Antibody side chains against a helical site on a DUF4286 family protein

A helix that mixes greasy and charged side chains poses an awkward problem: an antibody must cover the nonpolar parts without stranding a charge away from water. The target here was a DUF4286 family protein from Bacteroidota, possibly a single domain of it, with such a stretch leading into a loop. All structures and binding effects described here were computed, and none was measured.

Target sequence: MYIYNVTINIDETIHQEWLVWIENHIREMLATGRFLSARLIQVLVEEETGGVTYSIQYTADSRKSF

Starting antibody Fv: VH: QVQLKQSGPGLVQPGGSLSITCTVSGFSYNSGSTHWVRQSPGKGLEWLGVITSDGLTGYNTPFTSRLSINKDNSKSQVFFKMNSLQSNDTAIYYCARIDFYRPMAMHYWGQGTLVTVSA VL: DIQMTQSPVILSVSPGERVSFSCRASQSVSNFLHWYQQRTNGSPRLLIKYATTLESGIPSRFSGSGSGTDFTLSINSVESEDIADYYCQQVFSSPYTFGAGTKLELK

Predicted starting complex, target first:
Amino acid sequence: MYIYNVTINIDETIHQEWLVWIENHIREMLATGRFLSARLIQVLVEEETGGVTYSIQYTADSRKSF
Amino acid sequence: QVQLKQSGPGLVQPGGSLSITCTVSGFSYNSGSTHWVRQSPGKGLEWLGVITSDGLTGYNTPFTSRLSINKDNSKSQVFFKMNSLQSNDTAIYYCARIDFYRPMAMHYWGQGTLVTVSA
Amino acid sequence: DIQMTQSPVILSVSPGERVSFSCRASQSVSNFLHWYQQRTNGSPRLLIKYATTLESGIPSRFSGSGSGTDFTLSINSVESEDIADYYCQQVFSSPYTFGAGTKLELK
Repeated sequence: MYIYNVTINIDETIHQEWLVWIENHIREMLATGRFLSARLIQVLVEEETGGVTYSIQYTADSRKSF
Repeated sequence: QVQLKQSGPGLVQPGGSLSITCTVSGFSYNSGSTHWVRQSPGKGLEWLGVITSDGLTGYNTPFTSRLSINKDNSKSQVFFKMNSLQSNDTAIYYCARIDFYRPMAMHYWGQGTLVTVSA
Repeated sequence: DIQMTQSPVILSVSPGERVSFSCRASQSVSNFLHWYQQRTNGSPRLLIKYATTLESGIPSRFSGSGSGTDFTLSINSVESEDIADYYCQQVFSSPYTFGAGTKLELK
């Protein structure tokens, strides 16, 4: 089992719009058939520039899915 | 207003290759996935594959060996290429895209490209 | 792959009649089911998303119902502009399969 992780800091002014977008984007990534599942995780860290940090984790059976 | 425009109709010899360009206009291209669907008398509407905004592709299993989807974000274009066409690949080929803020519904469709594989 | 079965193949109706289109999935697709209209020489047009949600700009005479395996599209009073083919599509798991369609025609 492999995990593809993307970590991203999201500016406060676009945070709510981004949450809608990322939900749809995760579903489109799953549409490729390359991943078994996905998780959206808030990373509890203070950024000097502000914003909210997320980790998006996709699980896969094989490295070929990447 | 969003529009998807496809390159024109094609006549392909058996064993030949098909290339279609889908050009997206009217709104940000880079934020969504592009899906490809074909329509034929024998199989009806058939989902072929997808390219995500990040450039990741997925193909319907029967097509994995002969289909490739690519894009050029600077031109707002998606490229569909299929090899080894036979007569049962005769169909209308569509590109389609979701709304930026809407879940997985193919809201925007190209006009279709009729592809004929001569017998 | 999830098979989508639409019935009947053809619906013949008079203007003003209520009509219903059936779509059945070979396994549960939850509410991940869309309905499309296709007029002669046109591209598919999204009508209903997620089984029940009317797409913006679609007339209120269209409605969708069902979940799991059994889904229905309804037109409560058919108009002449509704003459078209109608397709369901599941988006629960890849590949995203379509039904074979139901043709709506005038008597």

Residues are numbered sequentially along each chain. The starting Fv served as the initial working design. The model could not place it reliably on the target, so its residues had no assignable contacts.

The first design changed heavy-chain Asp54 to Leu, replacing a CDR-H2 acid with a hydrophobic side chain. It was predicted to bind worse. Its placement remained uncertain, leaving no contacts to explain the drop.

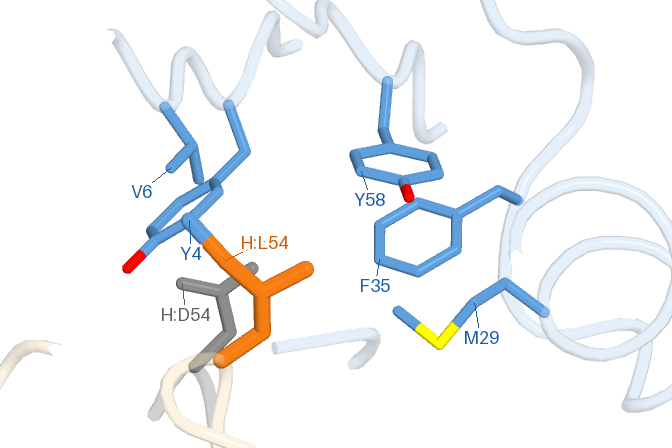
Heavy-chain Asp54 to Leu near target Tyr4, Val6, Met29, Phe35 and Tyr58, with the old binder laid onto the new pose (old side chain gray, new orange, target blue). In every panel, a dashed line is a polar contact in that particular model; some don't hold up in repeat predictions, and the text doesn't count them.

In the same loop, heavy-chain Thr57 to Glu introduced a negative charge. Computed binding stayed about level. No dependable pose emerged, and the swap was dropped.

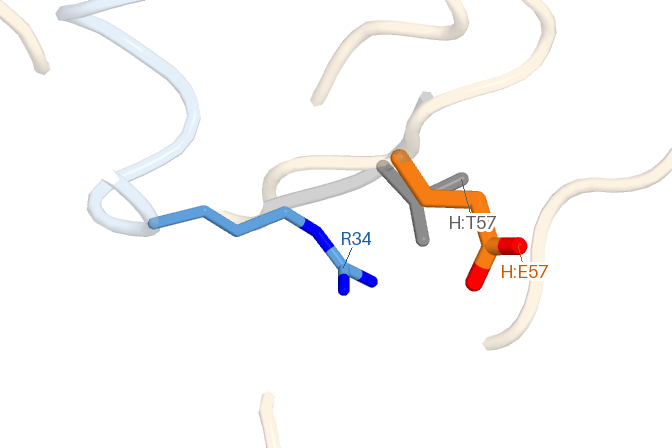
Heavy-chain Thr57 to Glu, with target Arg34.

The next design combined heavy-chain Leu56 to Lys and Thr57 to Tyr in CDR-H2 with Arg102 to Glu in CDR-H3. It was a poorer predicted binder. With no settled pose, the loss could not be traced to the added charge, the ring or the charge reversal.

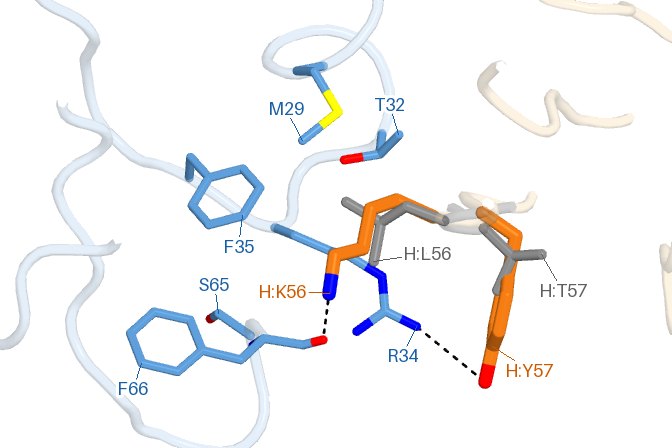
Heavy-chain Leu56 to Lys and Thr57 to Tyr, with target Met29, Thr32, Arg34, Phe35, Ser65 and Phe66.

Heavy-chain Leu56 to Thr, tried alone, made that side chain smaller and more polar. The swap was computed to be unfavorable. The antibody was still unplaced, so lost hydrophobic surface was only a possible reason.

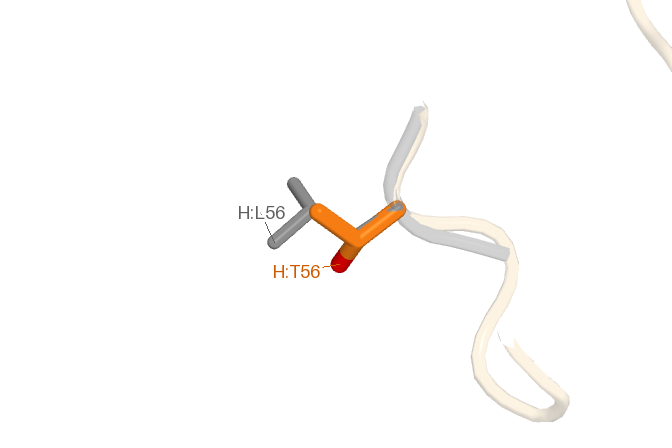
Heavy-chain Leu56 to Thr, with the old binder laid onto the new pose and no target residue close enough to draw.

Heavy-chain Ser31 to Met and Ser33 to Arg in CDR-H1 came together with Asp54 to Met, putting long side chains at three short, polar positions. By the model, this design was less likely to bind. It offered no reliable contacts from which to assign a cause.

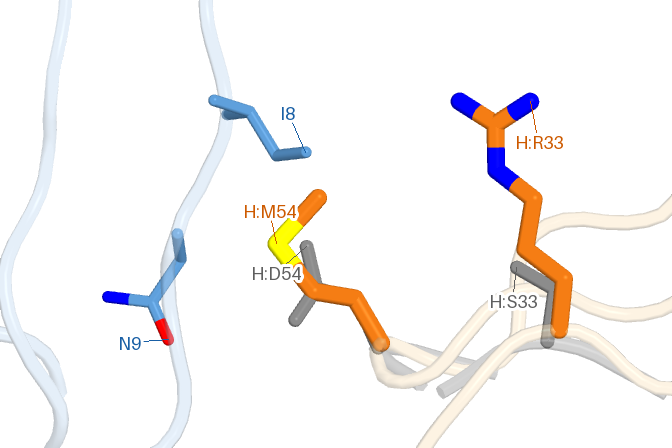
Heavy-chain Asp54 to Met and Ser33 to Arg near target Ile8 and Asn9, with the old binder laid onto the new pose.

In CDR-L3, light-chain Ser94 to Arg exchanged a small hydroxyl side chain for a long cation. Computed binding went down, and the pose stayed unresolved.

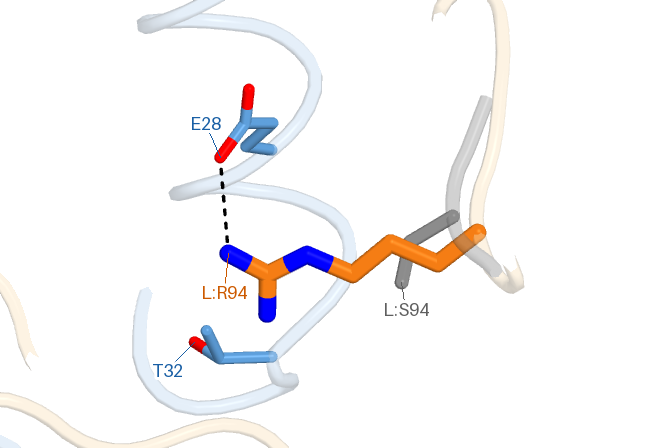
Light-chain Ser94 to Arg near target Glu28 and Thr32, with the old binder laid onto the new pose.

Another design joined heavy-chain Ser31 to Asn with light-chain Ser94 to Met and Tyr96 to Glu, the latter trading a CDR-L3 ring for an acid. It was predicted to bind worse, again without a trustworthy pose. The starting Fv remained the working design.

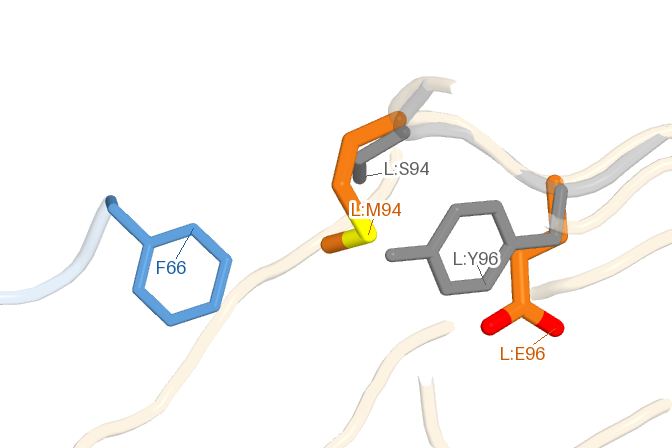
Light-chain Ser94 to Met and Tyr96 to Glu near target Phe66, with the old binder laid onto the new pose.

Heavy-chain Thr52 to Ile kept a branched side chain in CDR-H2 but removed its hydroxyl and added carbon. The result was a better predicted binder and became the working design. The antibody now had a defined pose, with Ile52 lying against the target's Glu28, Met29 and Thr32. Methionine, the threonine methyl and the glutamate stem together offer a nonpolar patch, which probably suited isoleucine better than a hydroxyl that would have to shed its water.

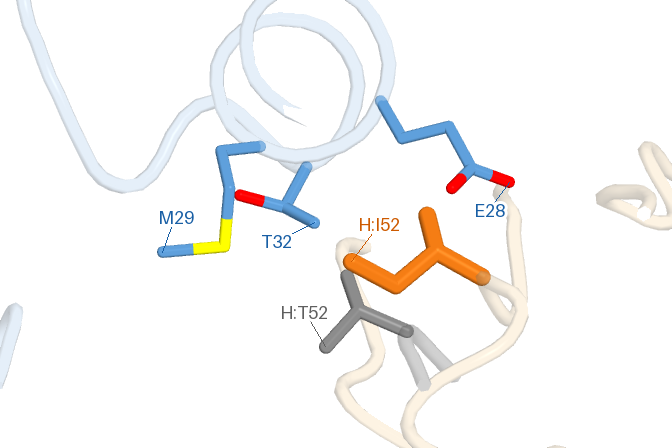
Heavy-chain Thr52 to Ile, with target Glu28, Met29 and Thr32.

Heavy-chain Leu56 to Trp enlarged a residue that now rested on the target's Met29, Thr32 and Arg34. This was computed to be unfavorable, and the defined pose disappeared. The rigid indole may have been too big for the space. Since the smaller threonine had also fared worse in the starting Fv, leucine's intermediate size and nonpolar character seemed to suit the position.

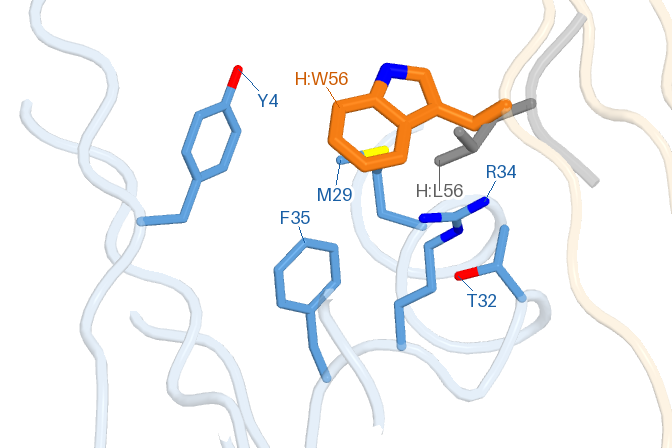
Heavy-chain Leu56 to Trp, with target Tyr4, Met29, Thr32, Arg34 and Phe35.

Heavy-chain Met104 to Asp placed an acid in CDR-H3, where methionine had contacted the target's Arg27 and Ala31. Predicted binding hardly moved, and the swap was not kept. Asp104 only grazed Arg27. Heavy-chain Ser33 gained a hydrogen bond to the target's Glu28, while heavy-chain Ser53 lost its backbone bond to that residue. Heavy-chain Tyr101 also left target Val20, and light-chain Tyr96 lost its bond to the backbone of target Ala31. Gains and losses may have cancelled.

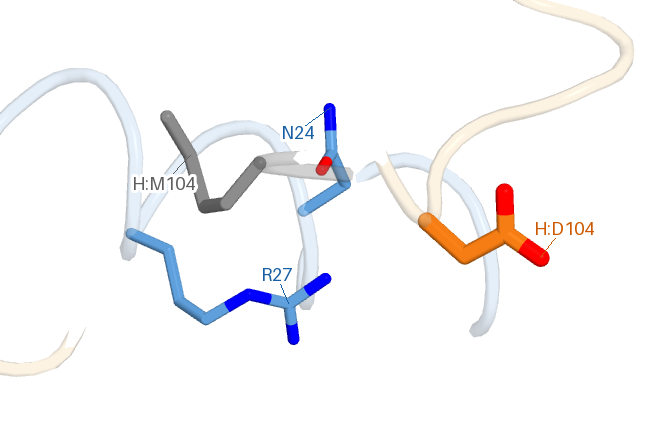
Heavy-chain Met104 to Asp near target Asn24 and Arg27, with the old binder laid onto the new pose.

Heavy-chain Ser53 to Asp and Thr57 to Ala were then paired with light-chain Phe32 to Met in CDR-L1. Ser53 had hydrogen-bonded to the target's Glu28 through both side chain and backbone, Thr57 had made a backbone bond to target Arg34, and Phe32 had leaned on target Arg27. Computed binding fell sharply. The pose was lost too. Replacing a hydrogen-bond donor with an acid beside Glu28 was a plausible cause, although no swap was isolated.

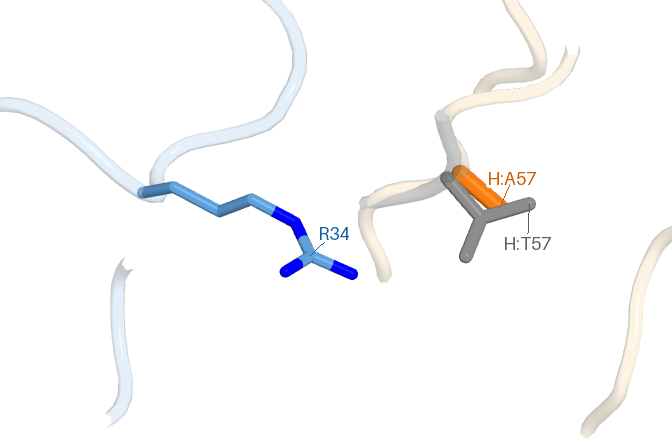
Heavy-chain Thr57 to Ala near target Arg34, with the variant laid onto the earlier design's pose.

Heavy-chain Thr57 to Pro tested a rigid ring at the position whose backbone bonded to the target's Arg34. The design was about as likely to bind, by the model, and was set aside. Pro57 kept the bond, presumably through its carbonyl, since proline has no amide hydrogen. A contact made by the backbone could explain why neither proline nor the earlier glutamate mattered much.

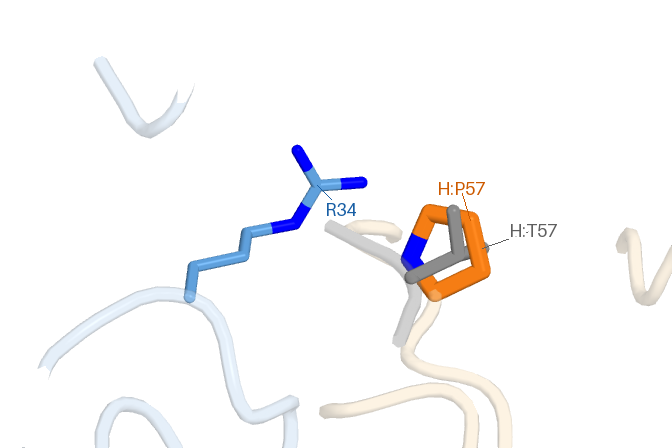
Heavy-chain Thr57 to Pro, with target Arg34.

Light-chain Ser94 to Val altered a residue that touched the target's Ala31 and hydrogen-bonded to its backbone. The variant was predicted to bind worse and could no longer be placed reliably. Valine has no hydroxyl to offer an exposed carbonyl near the helix end. Arginine had also been unfavorable here, before any pose was defined, which suggested a need for a small donor.

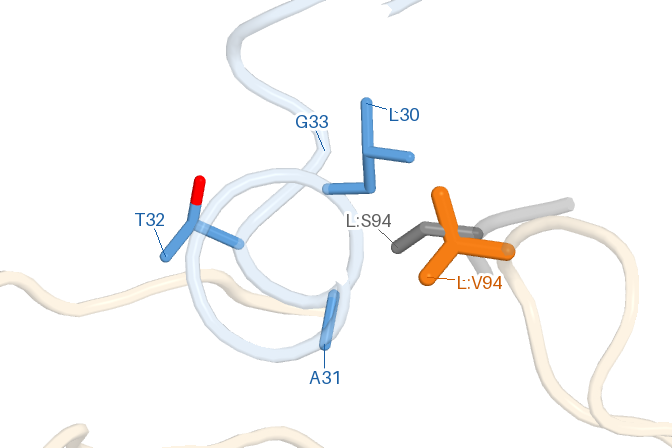
Light-chain Ser94 to Val, with target Leu30, Ala31, Thr32 and Gly33.

Heavy-chain Ser33 to Asp, Gly58 to Asn and Asp99 to Asn spanned all three heavy-chain loops. Ser33 had lain against the target's Glu28 and bonded to it through the backbone, while Gly58 and Asp99 had only brushed target Thr32 and Asn24, respectively. This was a far poorer predicted binder. No dependable pose survived. An acid next to Glu28 was again a suspect, but either asparagine could have contributed.

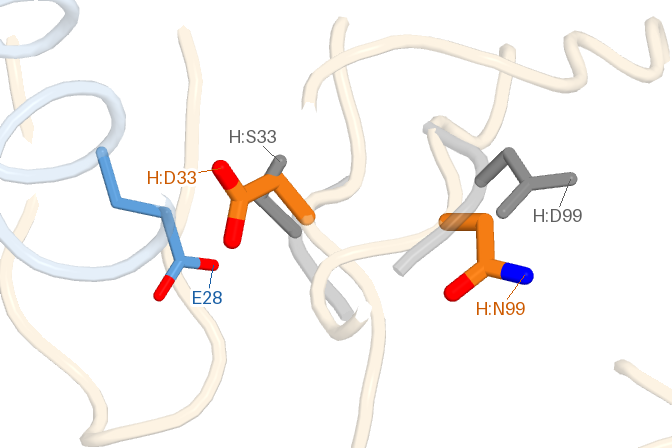
Heavy-chain Ser33 to Asp and Asp99 to Asn near target Glu28, with the variant laid onto the earlier design's pose.

Heavy-chain Thr57 to Pro and Met104 to Asp returned, this time with Pro103 to Gly in CDR-H3. In the working design, Thr57 bonded to the target's Arg34, Pro103 contacted its Asn24 and Arg27, and Met104 its Arg27 and Ala31. Computed binding went up, and all three swaps were carried forward. Pro57 retained the backbone bond, Gly103 had no lasting contact, and Asp104 formed a salt bridge with Arg27, although light-chain Tyr96 lost its bond to target Ala31. Glycine may have loosened the loop enough for the acid to reach the arginine. The other two swaps had each been neutral alone, but Gly103 was never tested separately, so the gain belonged to the combination.

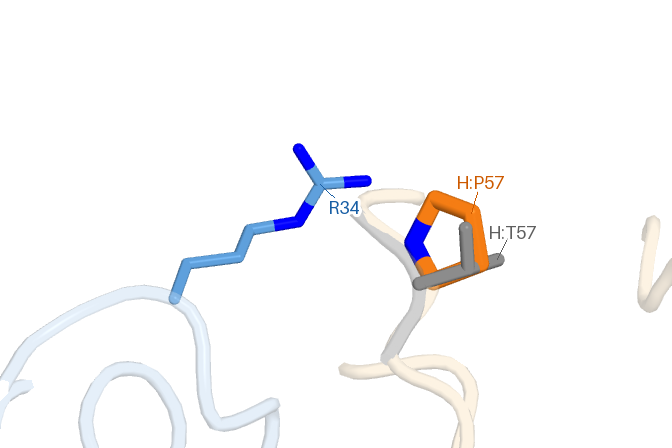
Heavy-chain Thr57 to Pro, with target Arg34.

Heavy-chain Arg102 to Gly removed a long, charged CDR-H3 side chain that had no steady hold on the target. The model rated this design more likely to bind, and it became the working design. Gly102 made no steady contact either, but its heavy-chain neighbors gained some: Phe100 with target His25, Tyr101 with target Trp21, and Asp104 with target Arg27, now by packing as well. The benefit was probably indirect, with a more flexible, less positive loop settling closer to the helix.

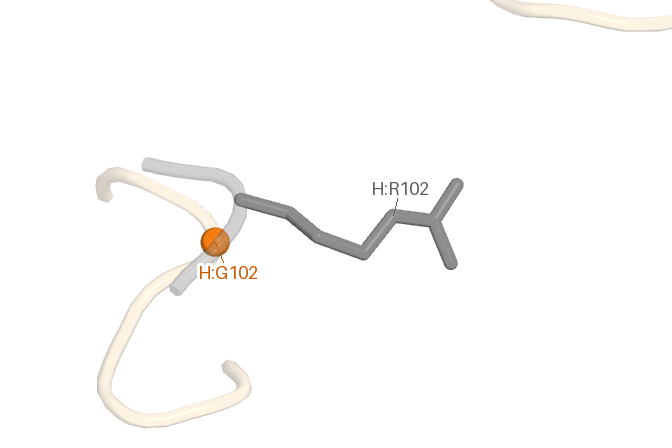
Heavy-chain Arg102 to Gly, with no target residue close enough to draw.

That design was the best overall, carrying heavy-chain Ile52, Pro57, Gly102, Gly103 and Asp104 with an unchanged light chain. It was predicted to bind far better than the starting Fv, with a confidently modelled interface.

Final design: VH: QVQLKQSGPGLVQPGGSLSITCTVSGFSYNSGSTHWVRQSPGKGLEWLGVIISDGLPGYNTPFTSRLSINKDNSKSQVFFKMNSLQSNDTAIYYCARIDFYGGDAMHYWGQGTLVTVSA VL: DIQMTQSPVILSVSPGERVSFSCRASQSVSNFLHWYQQRTNGSPRLLIKYATTLESGIPSRFSGSGSGTDFTLSINSVESEDIADYYCQQVFSSPYTFGAGTKLELK

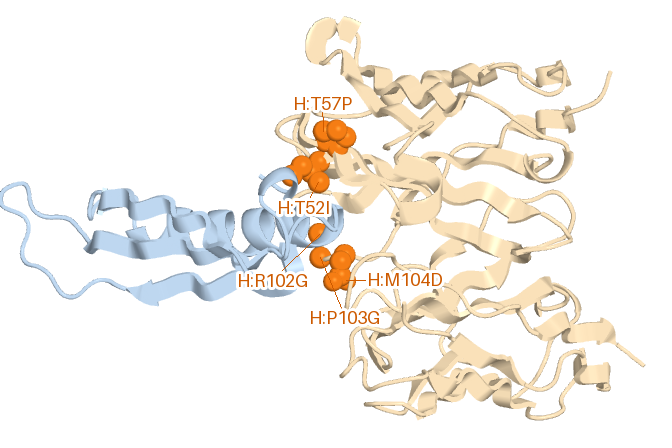
The final complex, target pale blue and binder pale orange, with side chains that differ from the start as orange spheres.

For this target, the predictions favored nonpolar cover around its Met29 and Thr32, supplied by heavy-chain Val50, Ile52 and Leu56, with Ile52 the most directly supported. Aromatic heavy-chain Phe100 covered the target's Trp21, Asn24, His25 and Glu28, and Tyr101 its Val20 and Trp21. Beside those rings, the model preferred glycines at heavy-chain 102 and 103 together with Asp104 facing the target's Arg27, which also bonded to the backbones of Phe100 and Gly103.

Small polar residues served the rest: heavy-chain Ser33 and Ser53 at the target's Glu28, and light-chain Ser94, flanked by Tyr96, at its Ala31. Heavy-chain position 57 met the target's Arg34 through its backbone and tolerated proline. The predictions argued against tryptophan or threonine at heavy-chain 56, leucine at heavy-chain 54, and valine or arginine at light-chain 94. More tentatively, since the evidence came from combined swaps, they disfavored acids at heavy-chain 33 and 53, beside the target's Glu28.